# Reshaping a minibinder against dihydrofolate reductase

The target was a dihydrofolate reductase from the Patescibacteria group, and the starting design was a helical minibinder of 67 residues.

Target sequence: MTPRLSMIVAVANHSVIGRGQDMAWHIRSDLRRFRAMTEGKTIIVGRETFEHLRHAYESRNKPLPERKQVILTKNMNYHVDLPNCFVCHTVDEAISKAYDIEKVEILVVGGGTIFSQMIDRVERLYLTKVELDVDGDVFFPNYSQFSKVISEEPQEEDGIKFRYLTLERV

Starting binder: MEKDAIKVALEIVKNYDDEMARGVVESIRESRPSNRKVIMFIYLQAKLLGSEIIFNIYVELLKRLRE

The two are predicted to dock like this:
């Protein structure tokens, strides 16, 4: 059985994922949801994001979590000698590695560049749709082909309305 | 004049007794980030580490950058 390749992201109205310091939102329950959904799974993550994570653990002399991490980078000289960490240099390589080591679900996390590179390859979106009109300049890629709604859960926190959507490609 | 997000984050993190949060902010500083990158990376690390402390730093950072 082939594991599911999924993406997890929060977006505002009109697919905005950021605009400097003025357009970010903060939803604490989405933090907890992200942890719950990624726990025990294999993630695909960009090199720069992974390095900040690694440095945090190393500054406390703690090993990284047992979560498997496929690190996607164009830097052919980048190496990591850590358990459960795998460096890949193309999207095809990252997907092949993730399929090899994951039995259930692979989650693509983090970075607009990674999202753009991989949106055409994932089967499922876990979308936190924040119902705010923000004047943003960083956008999630077009996801109109994910028109099959598996679930939709309206939420509200601190006056911010949002929905957890699970969407699949048709 | 736009505030320097990494300097503000460094000030905020000093108020928390958490070595992992300090490591995150210091690592981000060493990458010489734009303000957008500071905000994005702190948010992502809060999610990836599952850290309420780092999330609190993110929230406080946003507040201080807005005035």
């Amino acid at each position: 059985m082939t594991p599911r390749l999924s993406m997890i992201v929060a977006v505002a109205n009109h697919s905005v994922i950021g605009r400097g310091q003025d357009m970010a939102w903060h939803i604490r329950s989405d933090l907890r949801r992200f942890r719950a959904m990624t726990e025990g799974k294999t993630i695909i993550v960009g090199r720069e994001t992974f390095e900040h994570l690694r440095h945090a653990y190393e500054s406390r002399n703690k090993p990284l979590p047992e979560r498997k991490q496929v690190i996607l980078t164009k830097n052919m000289n980048y190496h990591v000698d850590l358990p459960n960490c795998f460096v890949c240099h193309t999207v095809d390589e990252a997907i092949s590695k993730a399929y090899d080591i994951e039995k259930v679900e692979i989650l693509v996390v983090g970075g607009g560049t990674i999202f753009s590179q991989m949106i055409d390859r994932v089967e499922r979106l876990y979308l936190t749709k924040v119902e705010l009109d923000v004047d943003g300049d960083v956008f999630f890629p077009n996801y109109s082909q994910f028109s099959k709604v598996i679930s939709e859960e309206p939420q509200e926190e601190d006056g911010i309305k949002f929905r957890y959507l699970t969407l699949e490609r048709v | 004049m736009e505030k320097d997000a990494i300097k503000v984050a460094l000030e905020i993190v000093k108020n928390y007794d958490d070595e992992m949060a300090r490591g995150v902010v210091e690592s981000i500083r060493e990458s010489r980030p734009s303000n957008r990158k500071v905000i994005m990376f702190i948010y992502l690390q809060a999610k990836l580490l599952g850290s309420e402390i780092i999330f609190n730093i993110y929230v406080e950072l946003l507040k201080r950058l807005r005035e």

The binder lay against the target with three helices. Helix 2 rested on target H52, H55, A56, Y57 and R60. Helix 3 ran past target E48, T49 and L53 toward D30, L31 and F34, and helix 4 covered the target's stretch from W25 to R32. Every structure and binding outcome here was predicted from a modeled interface, not measured.

Each step made substitutions in the running best, initially the starting design, and was compared with it.

## Step 1: E2A/K37I

The predicted effect of E2A/K37I on binding was strongly negative. Binder E2, in a loop, had rested against target Q21, and K37 in helix 3 had formed a salt bridge with target E48. The variant could not be placed on the target with confidence. Isoleucine cannot pair with a carboxylate, so the missing salt bridge was a plausible cause, though E2A may have contributed. Both substitutions were dropped.

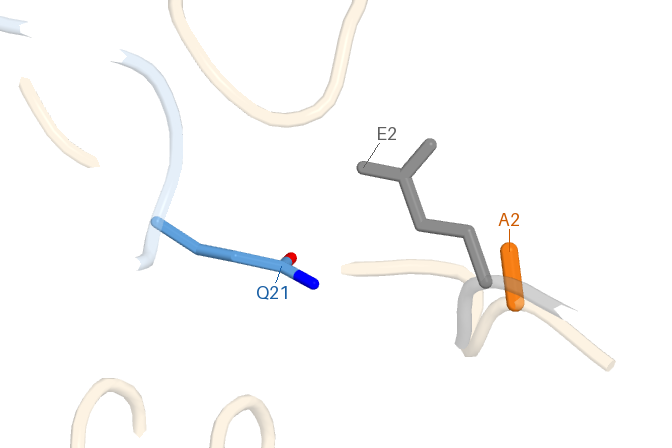
E2A near target Q21, with the variant laid onto the earlier design's pose, the old side chain gray, the new one orange and target residues blue. These views use one predicted model apiece and draw its polar contacts as dashes; the text follows the consensus of the predictions, so the two can differ.

## Step 2: Q45M/K47L

Relative to the running best, Q45M/K47L strengthened the predicted association with the target. In helix 3, binder Q45 had hydrogen-bonded to the backbone of target T49 and L53 while leaning on H52 and L53. Methionine replaced those bonds with packing across all three residues. Binder L47 gave up the lysine's salt bridge to target D30 but stayed against L31 and F34, and binder Y43 now hydrogen-bonded to D30.

Binder F41 also reached target T49, and binder E52 reached target L31. Nonpolar side chains probably suited this largely hydrophobic surface, although neither substitution was tested alone. The pair became part of the running best.

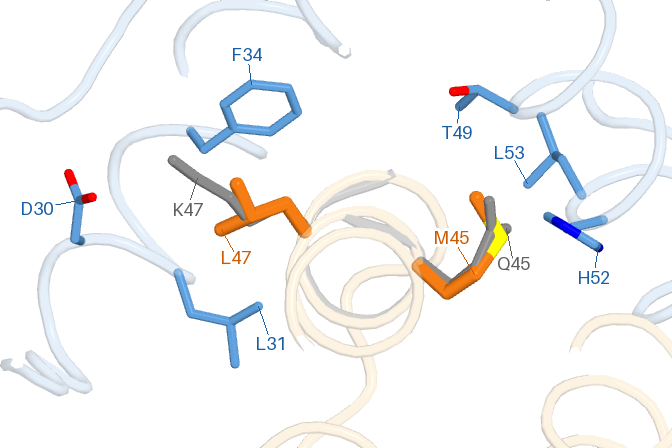
Q45M/K47L among target D30, L31, F34, T49, H52 and L53.

## Step 3: K3N/F55V

K3N/F55V probably left the binder holding the target less tightly, according to the prediction. Binder K3, in a loop, had only grazed target Q21, and asparagine found no lasting partner. In helix 4, the ring of binder F55 had spanned target H26, I27 and R28. The smaller valine touched R28 and L31 but missed H26 and I27.

The hydrogen bonds from binder Y43 to target D30 and from binder R66 to the target's M23 backbone also disappeared. Reduced coverage at position 55 seemed the likelier cause, and the variant was discarded.

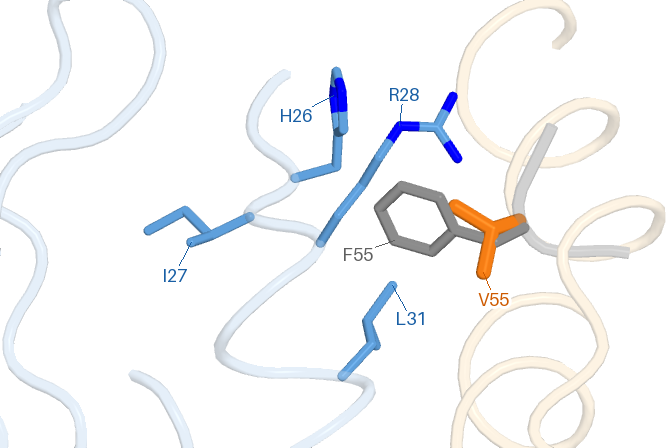
F55V beside target H26, I27, R28 and L31.

## Step 4: F41L/Y58M

Adding F41L/Y58M was expected to make binding much weaker. Binder F41 in helix 3 had covered target E48, T49 and H52, while Y58 in helix 4 had lain against target H26 and hydrogen-bonded to the W25 backbone. No reliable bound arrangement emerged. Methionine has no hydroxyl to offer such a bond, but with two helices altered, the loss could not be assigned to either position. Neither change was kept.

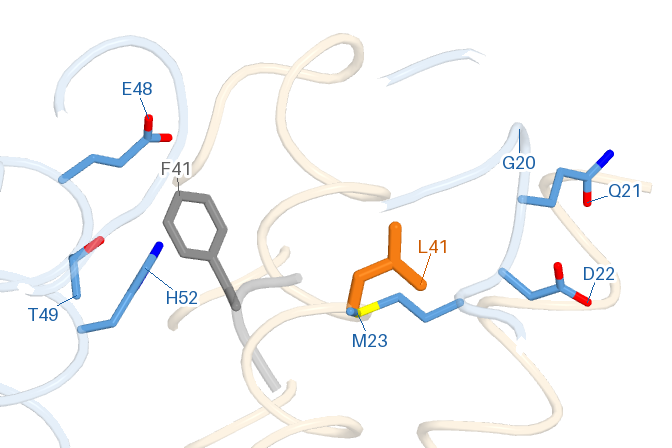
F41L near target E48, T49 and H52, with the variant laid onto the earlier design's pose.

## Step 5: F41L/V59I

The computed effect of F41L/V59I on binding was negative. Leucine at binder position 41 retained target H52 but lost E48 and T49. In helix 4, I59 sat against target H26 just as valine had, and a new contact between binder E19 and target R60 did not compensate.

The shorter reach at position 41 may explain the decline. Since this variant still had a defined pose, Y58M probably contributed to the larger loss in step 4. The running best stayed unchanged.

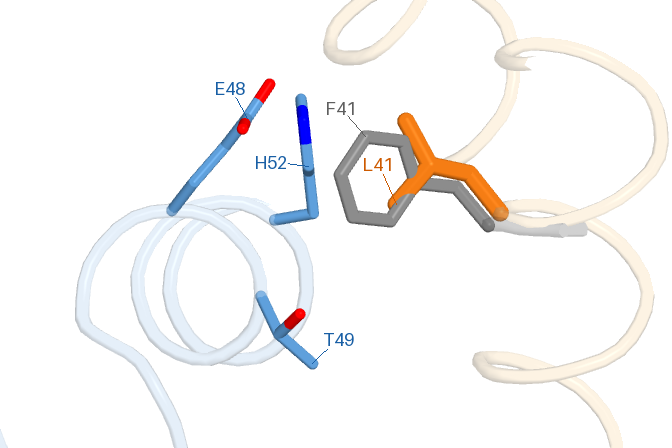
F41L beside target E48, T49 and H52.

## Step 6: L49F/S51T

Compared with the running best, L49F/S51T greatly weakened the modeled association. Binder L49 in helix 3 had nestled among target L53, A56 and Y57, whereas S51, in the following loop, had only brushed target L31. The variant's position on the target was uncertain. A rigid phenyl ring may have crowded a space that fitted leucine, though the branched threonine could also have strained the loop. Both were rejected.

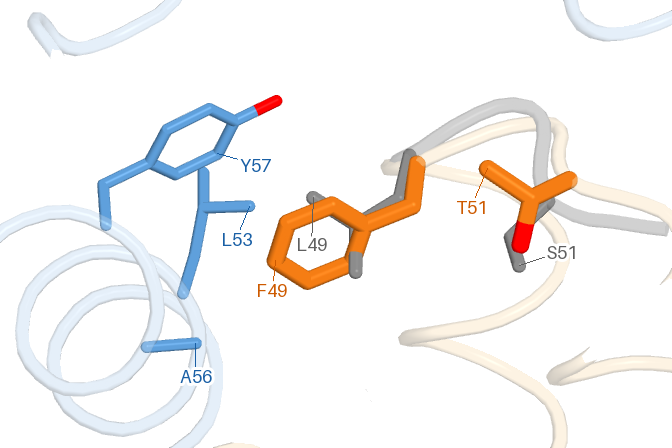
L49F/S51T, shown with target L53, A56 and Y57.

## Step 7: M45R/L49M

M45R/L49M was predicted to leave the binder attached far less tightly. These helix 3 positions had together covered target T49, H52, L53, A56 and Y57, and the variant yielded no dependable pose. Arginine would have brought a charge against the nonpolar L53, while methionine would have lacked leucine's compact, branched shape. Either could have spoiled the fit, so M45 and L49 both remained.

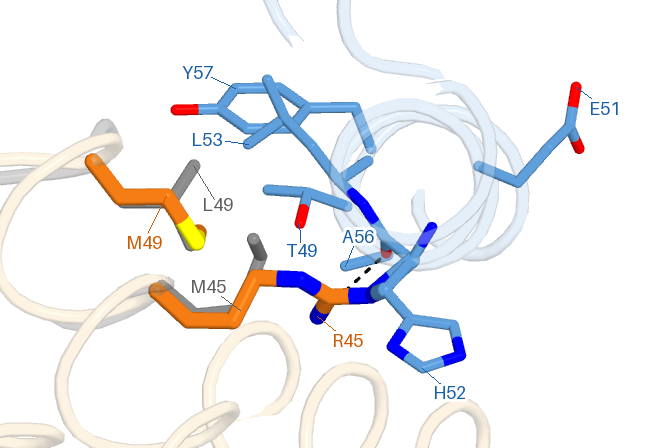
M45R/L49M near target T49, H52, L53, A56 and Y57.

## Step 8: M20E

Adding M20E was expected to make binding tighter. Binder M20 in helix 2 had touched target A56, Y57 and R60, and glutamate kept only R60. Elsewhere, binder S27 gained a hydrogen bond to target H55 and binder L48 settled against target L53, while binder I39 lost its packing on target Q21.

This substitution came alone, so the gain belonged to it. An acid plausibly suited the positive charge around R60, although no salt bridge to that arginine appeared, and the small shifts elsewhere may have mattered as much. M20E was carried forward.

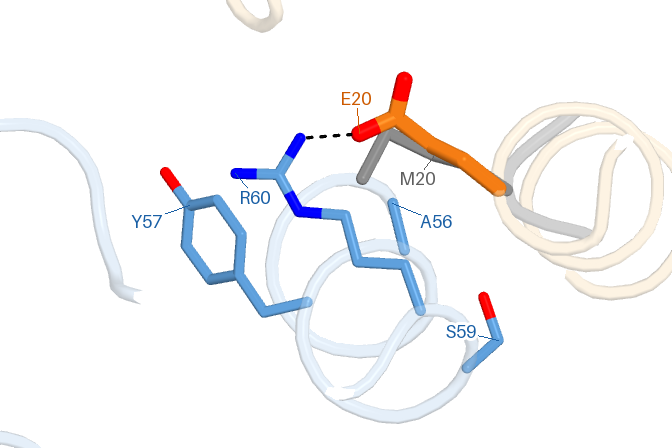
M20E beside target A56, Y57, S59 and R60.

## Step 9: G23T/S31Q

The predicted effect of G23T/S31Q on binding was roughly neutral. Both helix 2 positions had been at the fringe of the interface. Binder T23 now pressed against target H55 and S59, and binder Q31 against target H52, but a backbone hydrogen bond between binder E19 and target S59 was lost. Extra contact at this edge brought no evident benefit, and the pair was not adopted.

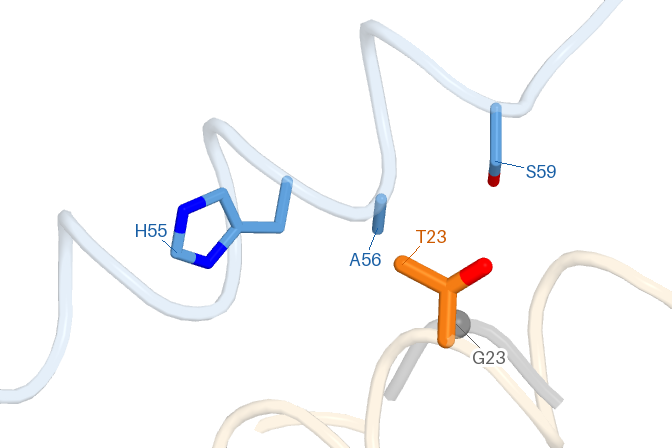
G23T next to target H55, A56 and S59.

## Step 10: I39V/L48N

Relative to the running best, I39V/L48N sharply weakened the computed association. In helix 3, binder I39 had by now only skimmed target Q21. Binder L48 had sat against target F34 and L53, with a backbone hydrogen bond to R67. No trustworthy pose was found for the variant. Placing a polar amide in that hydrophobic pocket was the more likely problem, though I39V was not tested separately. Both were dropped.

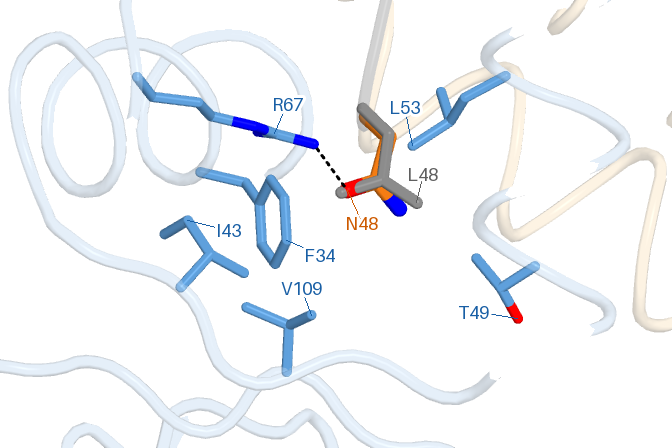
L48N among target F34, I43, T49, L53, R67 and V109.

## Step 11: I28T

I28T left the binder gripping the target much less tightly in the prediction. Binder I28 in helix 2 had packed against target H52, and with threonine the complex lost its well-defined arrangement. Threonine is also branched, but smaller and polar. The result suggested that nonpolar bulk mattered here, either for covering H52 or for holding the binder's helices together. Isoleucine was retained.

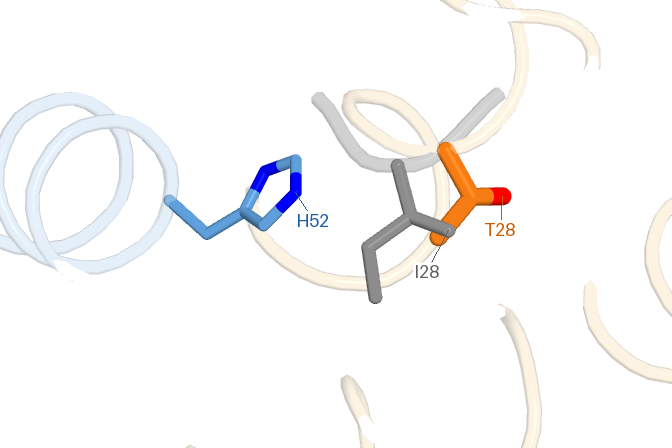
I28T near target H52, with the variant laid onto the earlier design's pose.

## Step 12: G23A/I53T

Adding G23A/I53T was predicted to tighten binding. Binder A23 in helix 2 only grazed target H55 and S59, as glycine had, and position 53 in helix 4 had no persistent target contact before or after. The backbone hydrogen bond between binder E19 and target S59 was lost.

The contacts therefore did not explain the gain. Alanine favors a helix more than glycine does and may have steadied helix 2, but I53T could have contributed too. Both entered the running best.

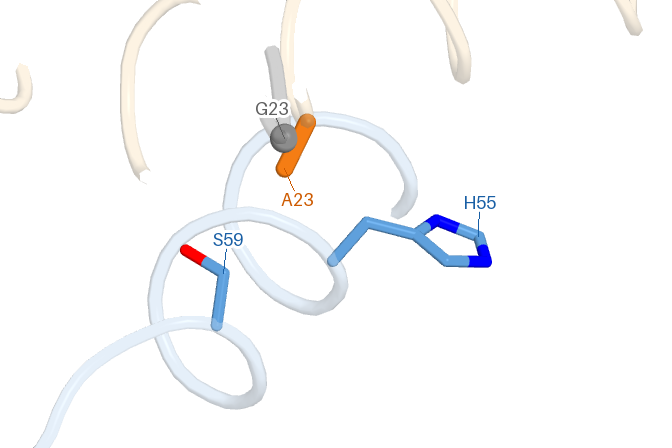
G23A next to target H55 and S59.

## Step 13: S27D

The modeled effect of S27D on binding was strongly negative. Binder S27 in helix 2 had both hydrogen-bonded to and packed against target H52 and H55. Aspartate kept the hydrogen bonds but lost the packing on H52. Binder F41 also slipped off target T49, and binder E52 off target L31.

Hydrogen bonding alone was evidently insufficient. The larger, charged group may have fitted poorly between the histidines or been repelled by nearby target E51. Serine stayed.

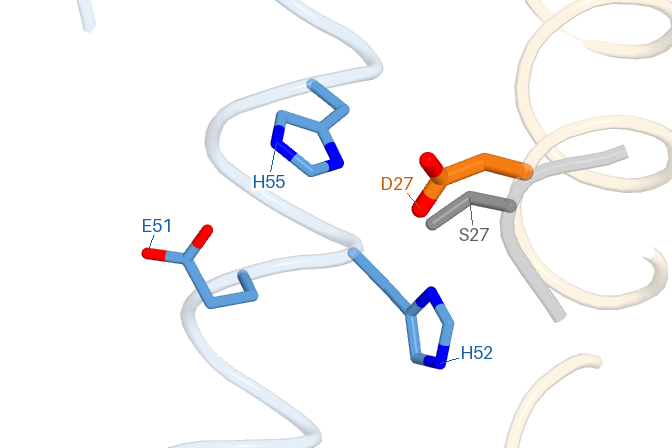
S27D beside target E51, H52 and H55.

## Step 14: M40E/F41Q

Against the running best, M40E/F41Q strengthened the predicted association. In helix 3, binder M40 had rested on target G111, while glutamate only brushed G112. Binder Q41 no longer touched target E48, but it kept the phenylalanine's packing on T49 and H52 and added a hydrogen bond to T49. Binder L44 gained contact with target G110, and binder R66 left target A24.

Unlike leucine, glutamine preserved the T49 contact, suggesting that engaging this threonine mattered more than having a ring. M40E may share the credit, and both were carried forward.

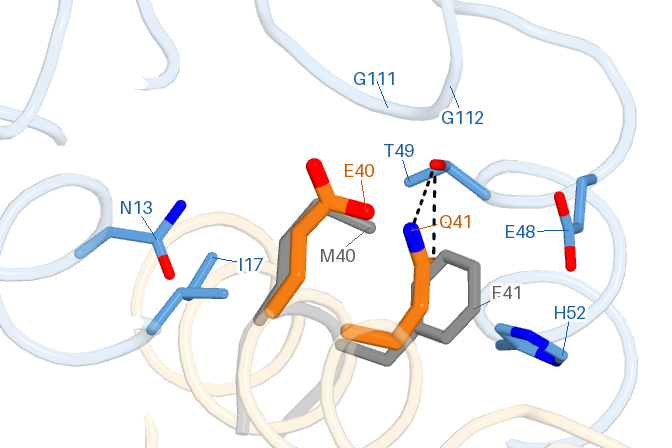
M40E/F41Q near target E48, T49, H52, G111 and G112.

## Step 15: E40Q/Y43R

E40Q/Y43R probably left the binder holding the target about as tightly, by the prediction. In helix 3, binder Q40 lost the glutamate's faint contact with target G112. Binder R43 replaced the tyrosine's hydrogen bond to target D30 with a salt bridge. The charge pair offered no apparent advantage, perhaps because removing water from charged groups is costly. The running best was unchanged.

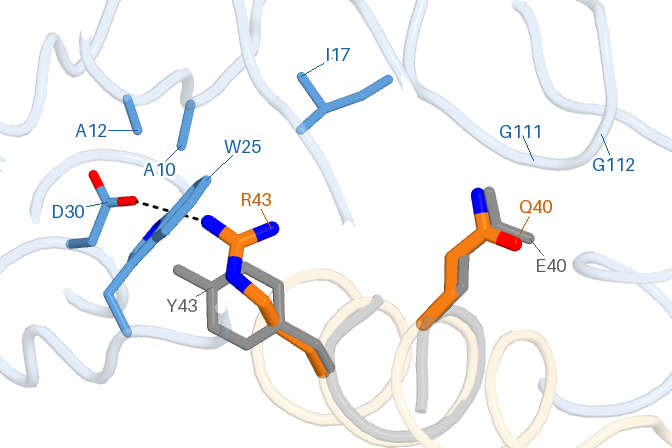
E40Q/Y43R near target W25, D30, G111 and G112.

## Step 16: S27A/L62F

Adding S27A/L62F was expected to make binding far weaker. Binder A27 still packed against target H52 and H55 but could not hydrogen-bond to them. In helix 4, F62 added target A24 to the leucine's contacts with M23 and H26. Binder E2 and N35 gained hydrogen bonds to target Q21, and binder Q41 to target H52, while binder L47 lost target D30 and binder L48 lost target L53.

Together with step 13, this suggested that position 27 needed both serine's hydroxyl and its small size, although the bulkier F62 might also have displaced the binder. Neither substitution was kept.

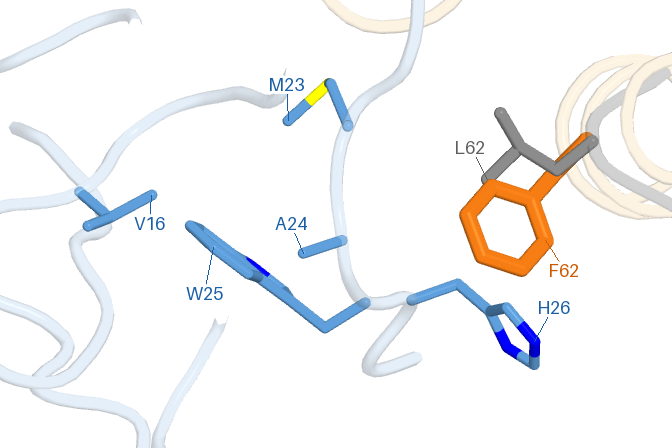
L62F beside target M23, A24, W25 and H26.

## The final design

The best design overall came from step 14 and carried M20E, G23A, M40E, F41Q, Q45M, K47L and I53T. It was predicted to bind far better than the starting design, with a confidently modeled interface.

Final binder: MEKDAIKVALEIVKNYDDEEARAVVESIRESRPSNRKVIEQIYLMALLLGSETIFNIYVELLKRLRE

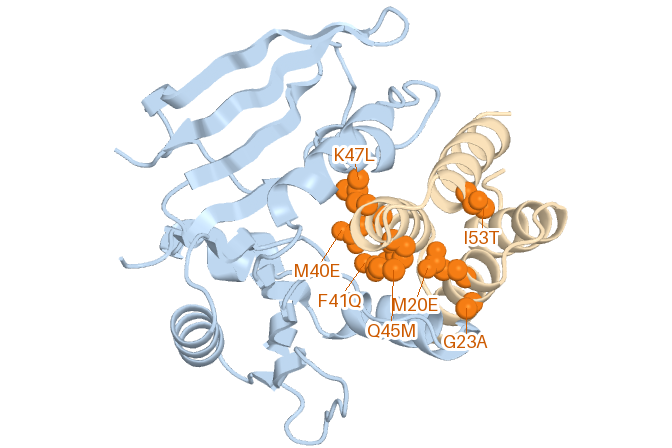
The whole final complex, with the target pale blue, the binder pale orange and side chains that differ from the start as orange spheres.

## What this target wants from a binder

The predictions favored a nonpolar core on helix 3. Binder M45, L47, L48 and L49 covered target L31, F34, L53, A56 and Y57. Variants with arginine at 45, asparagine at 48, or phenylalanine or methionine at 49 fared badly, though each carried a second substitution.

Around target T49, H52 and H55, the predictions favored precise fit: a small hydroxyl at binder position 27, a branched hydrophobe at 28 and a side chain at 41 able to engage T49, such as glutamine. On helix 4, they favored keeping the aromatic F55 and Y58, with V59 and L62 against target H26.

The preferred design also matched charges at the rim, pairing binder E20 with target K62, binder K37 with target E48 and binder E52 with target R28. Target D30 appeared to accept either tyrosine or arginine at binder position 43. The clearest things to avoid, each tested alone, were aspartate at 27 and threonine at 28. Added contacts at the fringe did not by themselves bring tighter predicted binding.